The target is a CBS domain protein from Bacillales, and the starting design is a three-helix minibinder of 81 residues. Every structure and binding outcome here is a computed prediction, and none comes from an experiment.

Target sequence, possibly one domain of the protein: MKHITVNDYQSRPVVVSHSTSVYDAICTMFLEDVGTLFVVDAQTTLVGVLSRKDLLRASLGKQTLETIPVSIIMTRMPNITVCKKEDLIIDVANKLIDKQIDGLPIVAEVDRGSGFEVVGRITKTNITALLVDLANDEII

Starting design: MTEEEIRAFVEVSHPVLLLMYGSRGDGPGAEEEFAEVLREVDPEVARRIERLLERYADDLDRYVDEWRREIRRRRRRRRRR

Modelled complex:
Amino acid sequence: MKHITVNDYQSRPVVVSHSTSVYDAICTMFLEDVGTLFVVDAQTTLVGVLSRKDLLRASLGKQTLETIPVSIIMTRMPNITVCKKEDLIIDVANKLIDKQIDGLPIVAEVDRGSGFEVVGRITKTNITALLVDLANDEII
Amino acid sequence: MTEEEIRAFVEVSHPVLLLMYGSRGDGPGAEEEFAEVLREVDPEVARRIERLLERYADDLDRYVDEWRREIRRRRRRRRRR
């Protein structure tokens, strides 16, 4: 159990370009049925994250959502908590609890110290699936 | 709801409805996130949004797939231009 890693219990990431409009980001979140979007630049490097709250706040403003890129409202690196495929699920679970968040991007370093590529996501739902699998004796 | 009603609903629906009722797979946090943001805005805006949600509450879960289909159709038309 303590050696179970993020790689074993993850979901596909939902990613948008930093130039995506806020309106299109809202549509993407709705169509993909997710509460978090990861924002990348033209080199597919992680540059931001969008929560449902971020998009909701923007939609309650007086701005035209179709013309404003998500880069204006996103939470930027380095203020994003991330994890790697090798990380232990117990350590990720503690981060989710401590920071009161529902999930993290799973990242890989593009090259040492130059940025991150998003390779997945891990959420409270994924950790719940682990607990169900353990209860059914499917992981020893 | 008929297709005509779904189209009219999508036409007038505020992006708030998409954020509140379209994201069912993320678990129990969405309603609390929504309430938190509503406390930050002008009370008149919050009241209009609450009335809108109340008016459509019964139909939203029932017709979400038709709603998704219509939004996908509109995105395709916009991209062709």
């Amino acid at each position: 159990m303590k050696h179970i890693t993020v790689n074993d219990y993850q979901s596909r990431p939902v990613v948008v370009s930093h130039s995506t409009s806020v309106y299109d980001a809202i549509c993407t979140m709705f169509l993909e049925d997710v509460g978090t979007l990861f924002v990348v630049d033209a080199q597919t490097t992680l540059v931001g994250v969008l929560s449902r709250k971020d998009l909701l706040r923007a939609s309650l403003g007086k701005q035209t959502l179709e013309t404003i890129p998500v880069s204006i409202i996103m939470t930027r690196m380095p203020n994003i908590t991330v994890c790697k495929k090798e990380d232990l699920i117990i350590d990720v679970a503690n981060k989710l609890i401590d920071k009161q968040i529902d999930g993290l991007p799973i990242v890989a370093e593009v090259d040492r110290g130059s940025g991150f590529e998003v390779v997945g996501r891990i959420t409270k739902t994924n950790i719940t699936a682990l607990l169900v699998d353990l209860a059914n004796d499917e992981i020893i | 709801m008929t297709e005509e009603e779904i189209r009219a609903f999508v036409e007038v629906s505020h992006p708030v409805l998409l954020l509140m009722y379209g994201s069912r797979g993320d678990g129990p946090g969405a309603e609390e996130e929504f309430a938190e943001v509503l406390r930050e805005v002008d009370p008149e805006v919050a009241r209009r949004i609450e009335r809108l949600l109340e008016r459509y509450a019964d139909d939203l879960d029932r017709y979400v797939d038709e709603w998704r289909r219509e939004i996908r159709r509109r995105r395709r038309r916009r991209r062709r231009r």

The binder lies across a mostly helical surface. Its first helix sets Pro15, Leu18 and Leu19 against the target's Ile26 and nearby hydrophobic residues. Its second helix covers the target's Leu56 and Leu60 and offers glutamates to Arg52, Lys53 and Arg57. Its third runs along the target's Cys27, Phe30 and Leu31, with arginines reaching Asp24 and Asp33. Each mutant is compared with the baseline, the best design up to that point.

What happens with tyrosine in place of the binder's Arg75? The arginine lies against the target's Cys27 and Leu31 and hydrogen-bonds to Thr28 and the backbone of Asp24. The mutation is predicted to destabilize the complex. No reliable pose emerges, but a rigid ring may be hard to fit where a flexible chain lay.

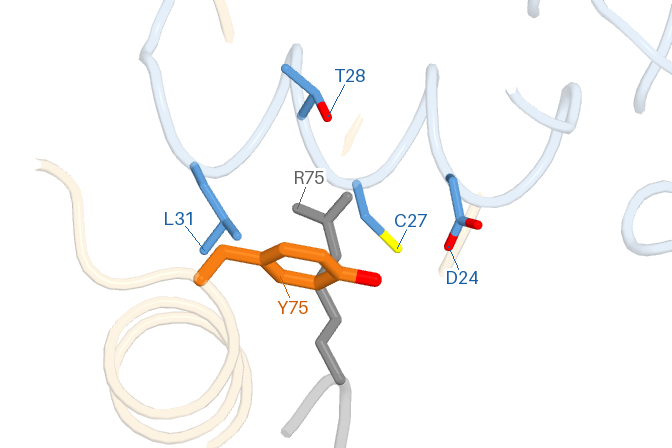
Tyrosine (orange) in place of the binder's Arg75 (gray), with the target's Asp24, Cys27, Thr28 and Leu31 in blue. These views use one predicted model apiece and draw its polar contacts as dashes; only those that persist from model to model count as bonds in the text.

How about tryptophan in place of the binder's Leu19, which nestles among the target's Ile26, Arg52, Leu55 and Leu56? This mutant is predicted to bind worse, and its placement is uncertain. The site is probably too confined for an indole.

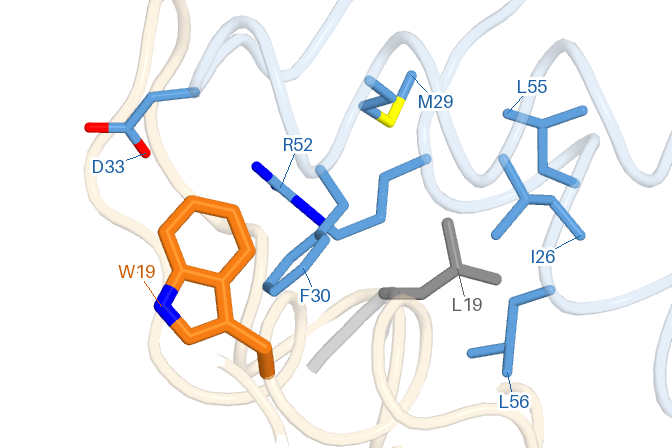
Tryptophan in place of Leu19, near the target's Ile26, Arg52, Leu55 and Leu56.

What does isoleucine in place of the binder's Arg68 do? The arginine touches the target's Phe30 and Leu31, hydrogen-bonds to the Phe30 backbone and forms a salt bridge with Asp33. The change is predicted to destabilize the complex. There is no trustworthy pose to inspect, though a short hydrocarbon could supply neither polar interaction.

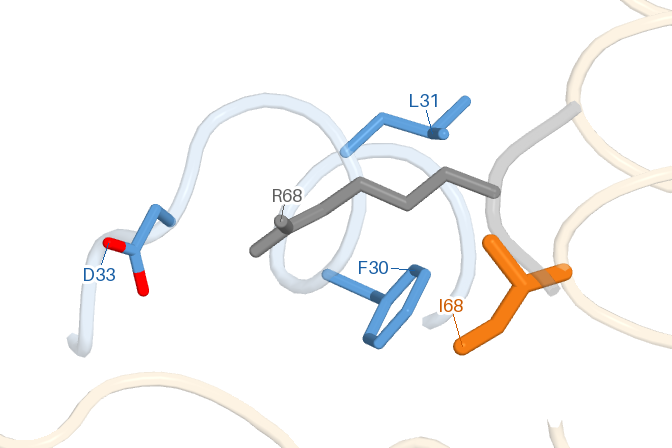
Isoleucine in place of Arg68, with the target's Phe30, Leu31 and Asp33.

The binder's Leu18 rests against the target's Ile26 and Phe30, so how does histidine in place of Leu18 fare? It is predicted to bind worse, with no dependable pose. A polar ring presumably makes a poor partner for these greasy side chains.

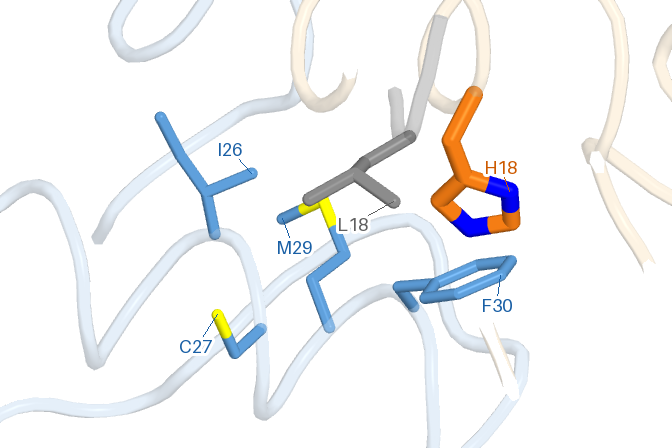
Histidine in place of Leu18, with the target's Ile26, Cys27, Met29 and Phe30.

And isoleucine in place of Leu18, facing the same Ile26 and Phe30 on the target? This too is predicted to bind worse, and the binder cannot be placed with confidence. The two residues are isomers, so shape seems to matter: isoleucine branches close to the backbone, which alters its reach and suits a helix less well.

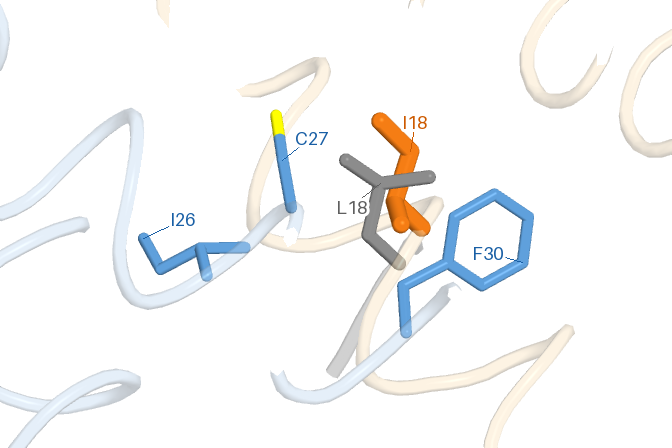
Isoleucine in place of Leu18, beside the target's Ile26, Cys27 and Phe30.

What about methionine in place of the binder's Arg68, the partner of the target's Phe30, Leu31 and Asp33? The mutation is predicted to destabilize the complex and leaves the pose unresolved. Methionine is long and flexible yet fails as isoleucine does, which suggests that arginine's charged, hydrogen-bonding tip matters in this baseline.

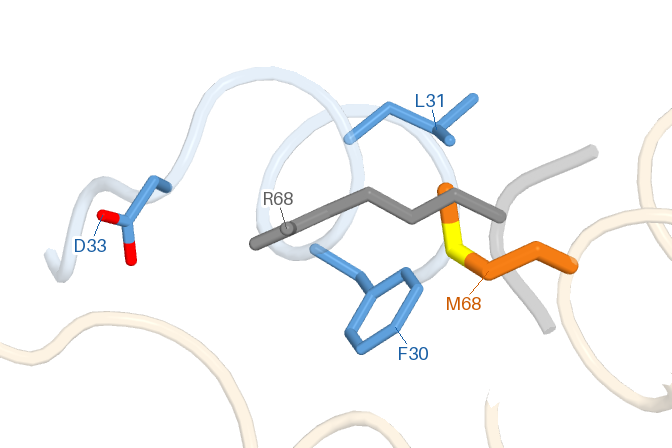
Methionine in place of Arg68, beside the target's Phe30, Leu31 and Asp33.

What follows from leucine in place of the binder's Glu33? The glutamate pairs with the target's Arg52 and touches Lys53, but also sits near the like charge of Asp102. Predicted binding is about the same, and the mutation is not kept. Leucine contacts the target's Arg52, Lys53 and Leu56, so new packing and relief from repulsion may offset the lost salt bridge.

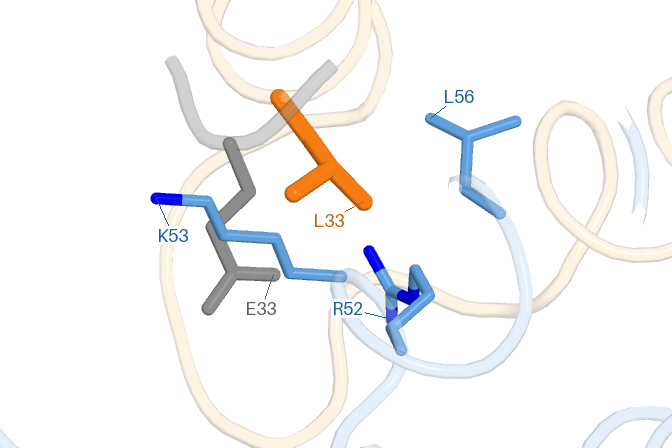
Leucine in place of Glu33, with the target's Arg52, Lys53 and Leu56.

How does the binder respond to valine in place of Pro15, which touches the target's Ile26 and Leu65? The mutant is predicted to bind worse. Without a credible pose the cause is unclear, though proline may shape the first helix in a way valine cannot.

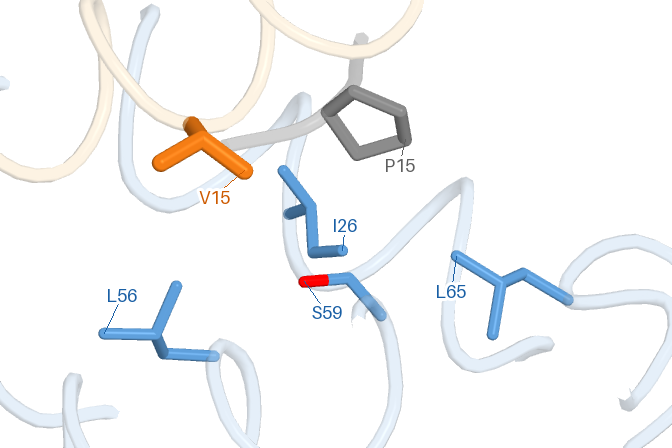
Valine in place of Pro15, near the target's Ile26, Leu56, Ser59 and Leu65.

What of leucine in place of the binder's Arg75, with its hydrogen bonds to the target's Asp24 and Thr28 and its contacts with Cys27 and Leu31? This mutation is predicted to stabilize the complex, and it enters the baseline. Leucine settles against the target's Asp24 and Cys27 without those hydrogen bonds. Taken with the tyrosine mutant, this suggests a site suited to a moderately sized aliphatic group.

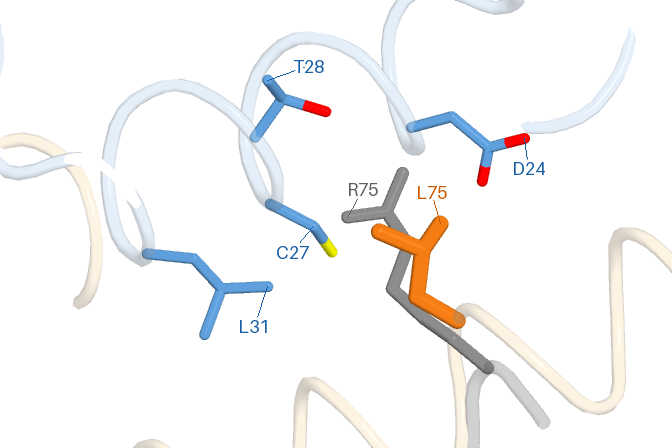
Leucine in place of Arg75, with the target's Asp24, Cys27, Thr28 and Leu31.

Where does valine in place of the binder's Leu18 lead, given leucine's contact with the target's Ile26 and Phe30? The mutant is predicted to bind far worse and has no convincing pose. Valine branches early like isoleucine and is shorter still, so it probably leaves the patch poorly covered.

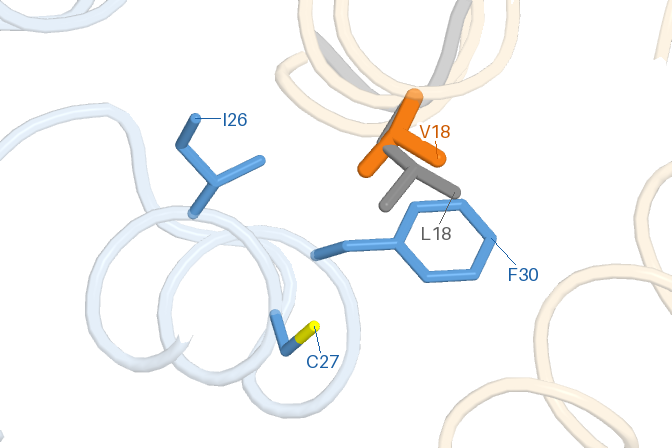
Valine in place of Leu18, with the target's Ile26, Cys27 and Phe30.

In this baseline the binder's Val16 touches the target's Leu56 and Leu60. What comes of leucine in place of Val16? It is predicted to destabilize the complex. Leucine keeps the contact with Leu60 but loses Leu56, perhaps because the longer chain cannot tuck into the same space.

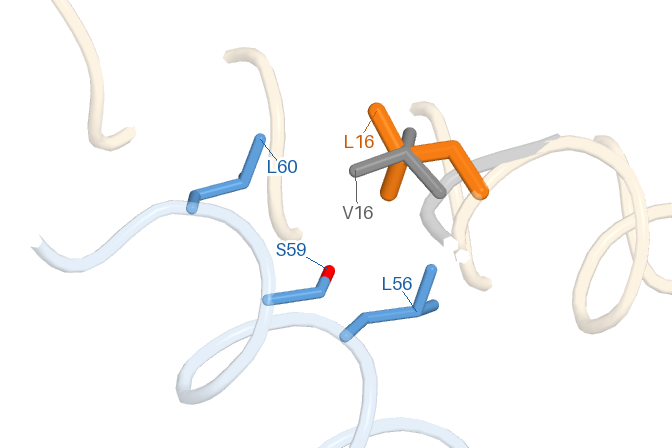
Leucine in place of Val16, near the target's Leu56, Ser59 and Leu60.

What is the effect of glutamine in place of the binder's Gly22, whose backbone hydrogen-bonds to the target's Arg52? The mutant is predicted to bind worse. Glutamine touches the target's Phe30 and Arg52 and hydrogen-bonds to Arg52 and the backbones of Met29 and Phe30. These added contacts do not explain the result, although fitting a side chain here could carry a cost in strain.

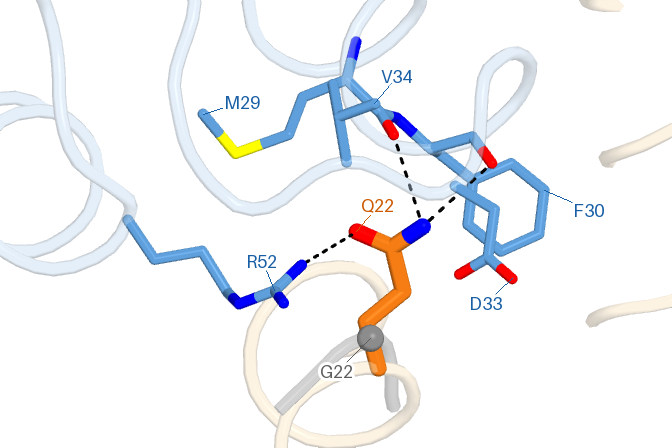
Glutamine in place of Gly22, with the target's Met29, Phe30 and Arg52.

The binder's Glu36 forms a salt bridge with the target's Lys53. What happens with asparagine in place of Glu36? The mutant is predicted to bind far better and becomes the baseline, keeping Leu75. Asparagine makes no lasting contact with the target, while the binder's Asp26 gains packing against the target's Arg52, and its Asp42 against Leu60. The binder may seat itself better, but the contacts do not clearly account for so large a gain.

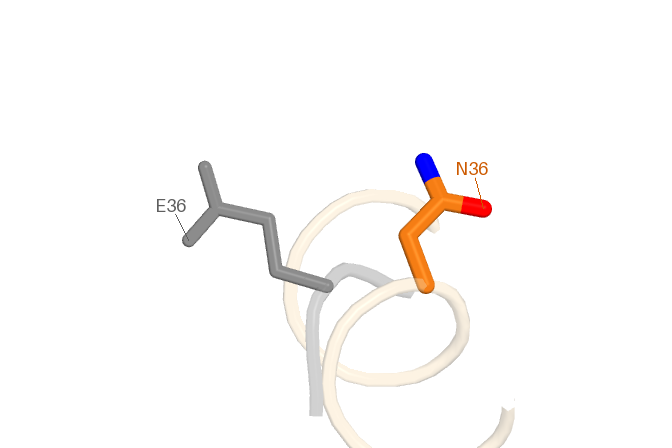
Asparagine in place of Glu36, with no target residue near enough to be drawn.

How does proline in place of the binder's Phe34 play out, where the ring lies against the target's Arg52 and Leu56? It is predicted to destabilize the complex severely. The pose shifts, and proline touches only Arg52, while the binder's Val16 also loses the target's Leu56. Proline probably both distorts the second helix and strips away hydrophobic cover.

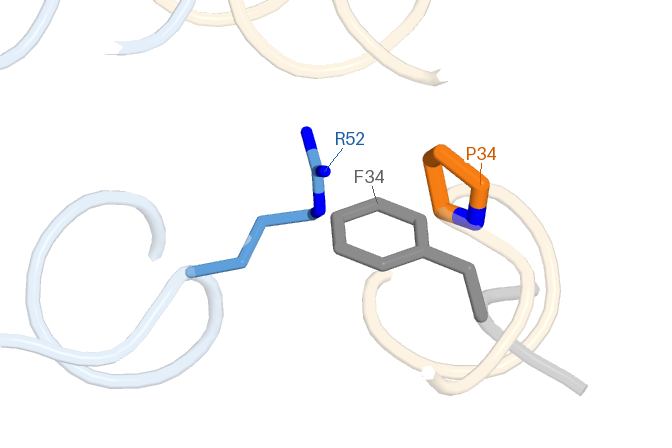
Proline in place of Phe34, beside the target's Arg52.

What about valine in place of the binder's Leu19, now in contact with the target's Ile26, Leu55 and Leu56? This mutant is predicted to bind worse. Valine touches Ile26, Arg52 and Leu56 but misses Leu55, and the binder's Asp42 and Val45 lose the target's Leu60. With tryptophan also unfavorable, the site appears matched to leucine's size.

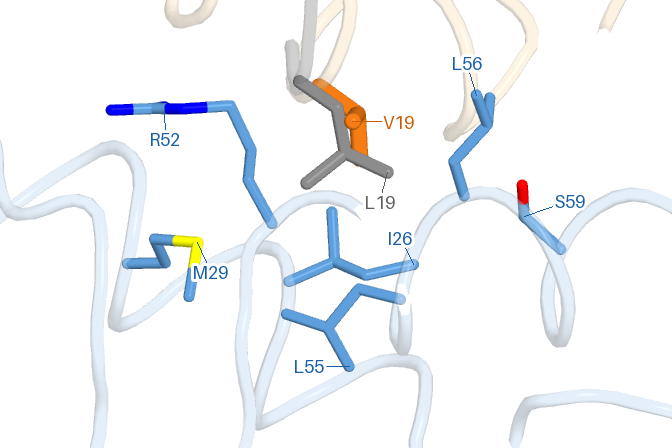
Valine in place of Leu19, among the target's Ile26, Arg52, Leu55 and Leu56.

How does leucine in place of the binder's Val16 fare in the present baseline, where valine touches just the target's Leu56? Again it is predicted to destabilize the complex. Leucine moves to the target's Ser59 and Leu60, and the binder's Asp42 and Val45 lose their contact with Leu60. Leu56 is given up in both backgrounds, suggesting that compact valine fits it better.

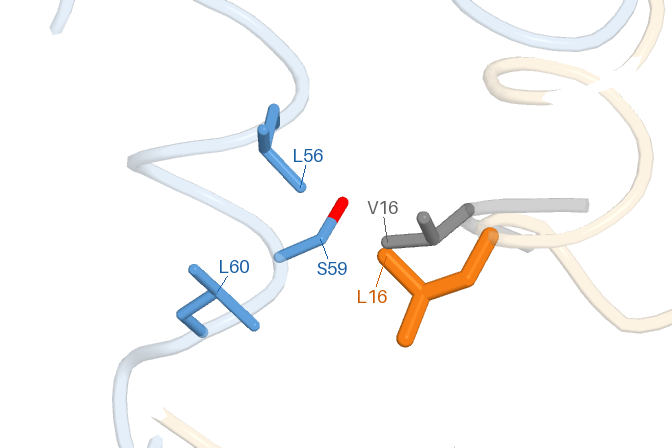
Leucine in place of Val16, with the target's Leu56, Ser59 and Leu60.

What does isoleucine in place of the binder's Asp26 bring? The aspartate lies against the target's Arg52 and forms a salt bridge with it. The mutant is predicted to bind far worse. Isoleucine only grazes Arg52, so the likely cost is the loss of a well-placed charge partner, with little packing in return.

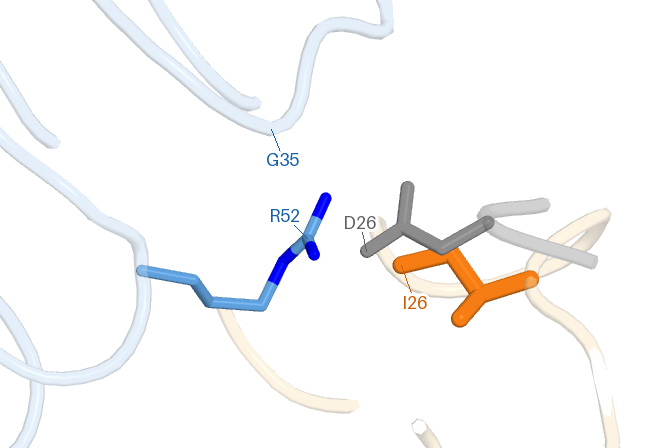
Isoleucine in place of Asp26, near the target's Gly35 and Arg52.

And isoleucine in place of the binder's Trp67, which leans on the target's Phe30? Predicted binding is essentially unchanged, so tryptophan stays. Isoleucine also reaches Phe30, and the binder's Arg68 regains a hydrogen bond to that residue's backbone. A large aromatic ring seems unnecessary here.

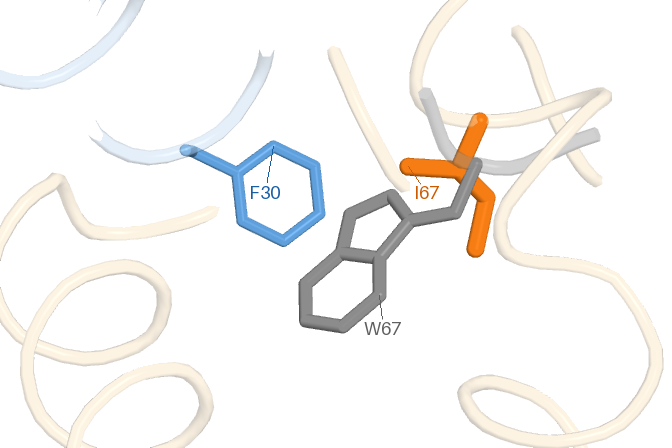
Isoleucine in place of Trp67, beside the target's Phe30.

What results from glutamine in place of the binder's His14, which only brushes the target's Ser59 and Leu60? The mutation is predicted to stabilize the complex and is kept. Glutamine lies against the target's Tyr23 and hydrogen-bonds to it, while the binder's Arg74 gains contact with Tyr23 and a salt bridge with Asp24. A flexible amide may help secure this edge, even though the binder's Pro15 loses Tyr23 and its Trp67 loses Phe30.

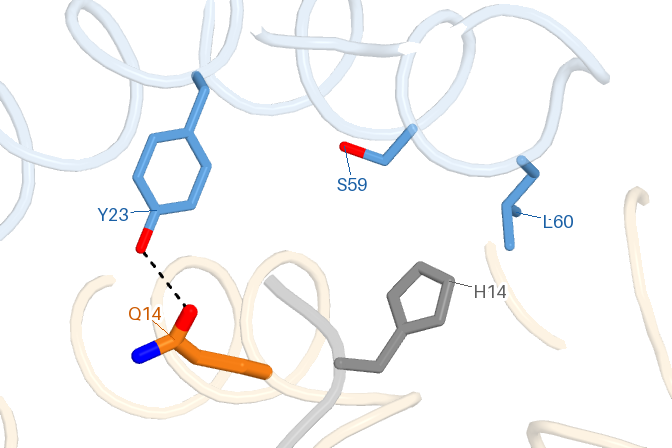
Glutamine in place of His14, with the target's Tyr23, Ser59 and Leu60.

The best design therefore carries glutamine in place of His14, asparagine in place of Glu36 and leucine in place of Arg75. It is predicted to bind far better than the starting design, and its interface is modelled with confidence.

Final design: MTEEEIRAFVEVSQPVLLLMYGSRGDGPGAEEEFANVLREVDPEVARRIERLLERYADDLDRYVDEWRREIRRRLRRRRRR

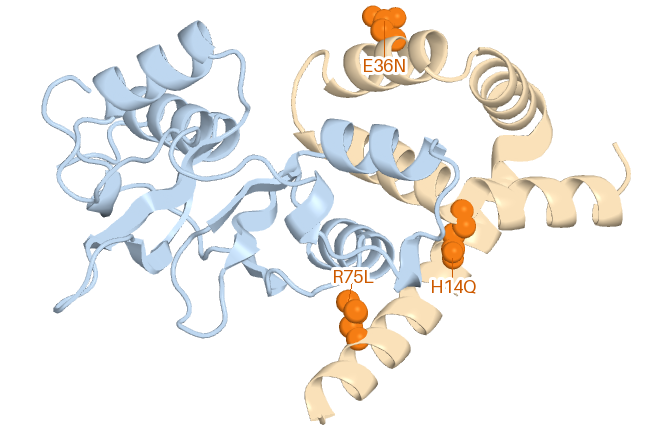
The final complex, with the target pale blue, the binder pale orange and the side chains that differ from the start as orange spheres.

What, then, does this target want from a binder? The predictions favor closely fitted hydrophobic cover: leucine at binder position 18 for the target's Ile26 and Phe30, leucine at 19 for Ile26, Leu55 and Leu56, valine at 16 and phenylalanine at 34 for Leu56, and leucine at 75 for Cys27 and its neighbors. They also favor keeping the binder's Pro15 and Gly22.

Among polar residues, they favor aspartate at binder position 26 for the target's Arg52 and glutamine at 14 for Tyr23. Arginine is preferred at 68, although its polar contacts come and go between models. Salt bridges differ in worth, since asparagine is favored over glutamate at 36 and position 33 tolerates leucine. Position 67 likewise accepts a smaller hydrophobic residue.

The changes to avoid, by these predictions, are large rings at binder positions 19 and 75, early-branching or polar side chains at 18, valine at 19, leucine at 16, hydrophobic replacements at 26 and 68, and proline at 34 in the second helix.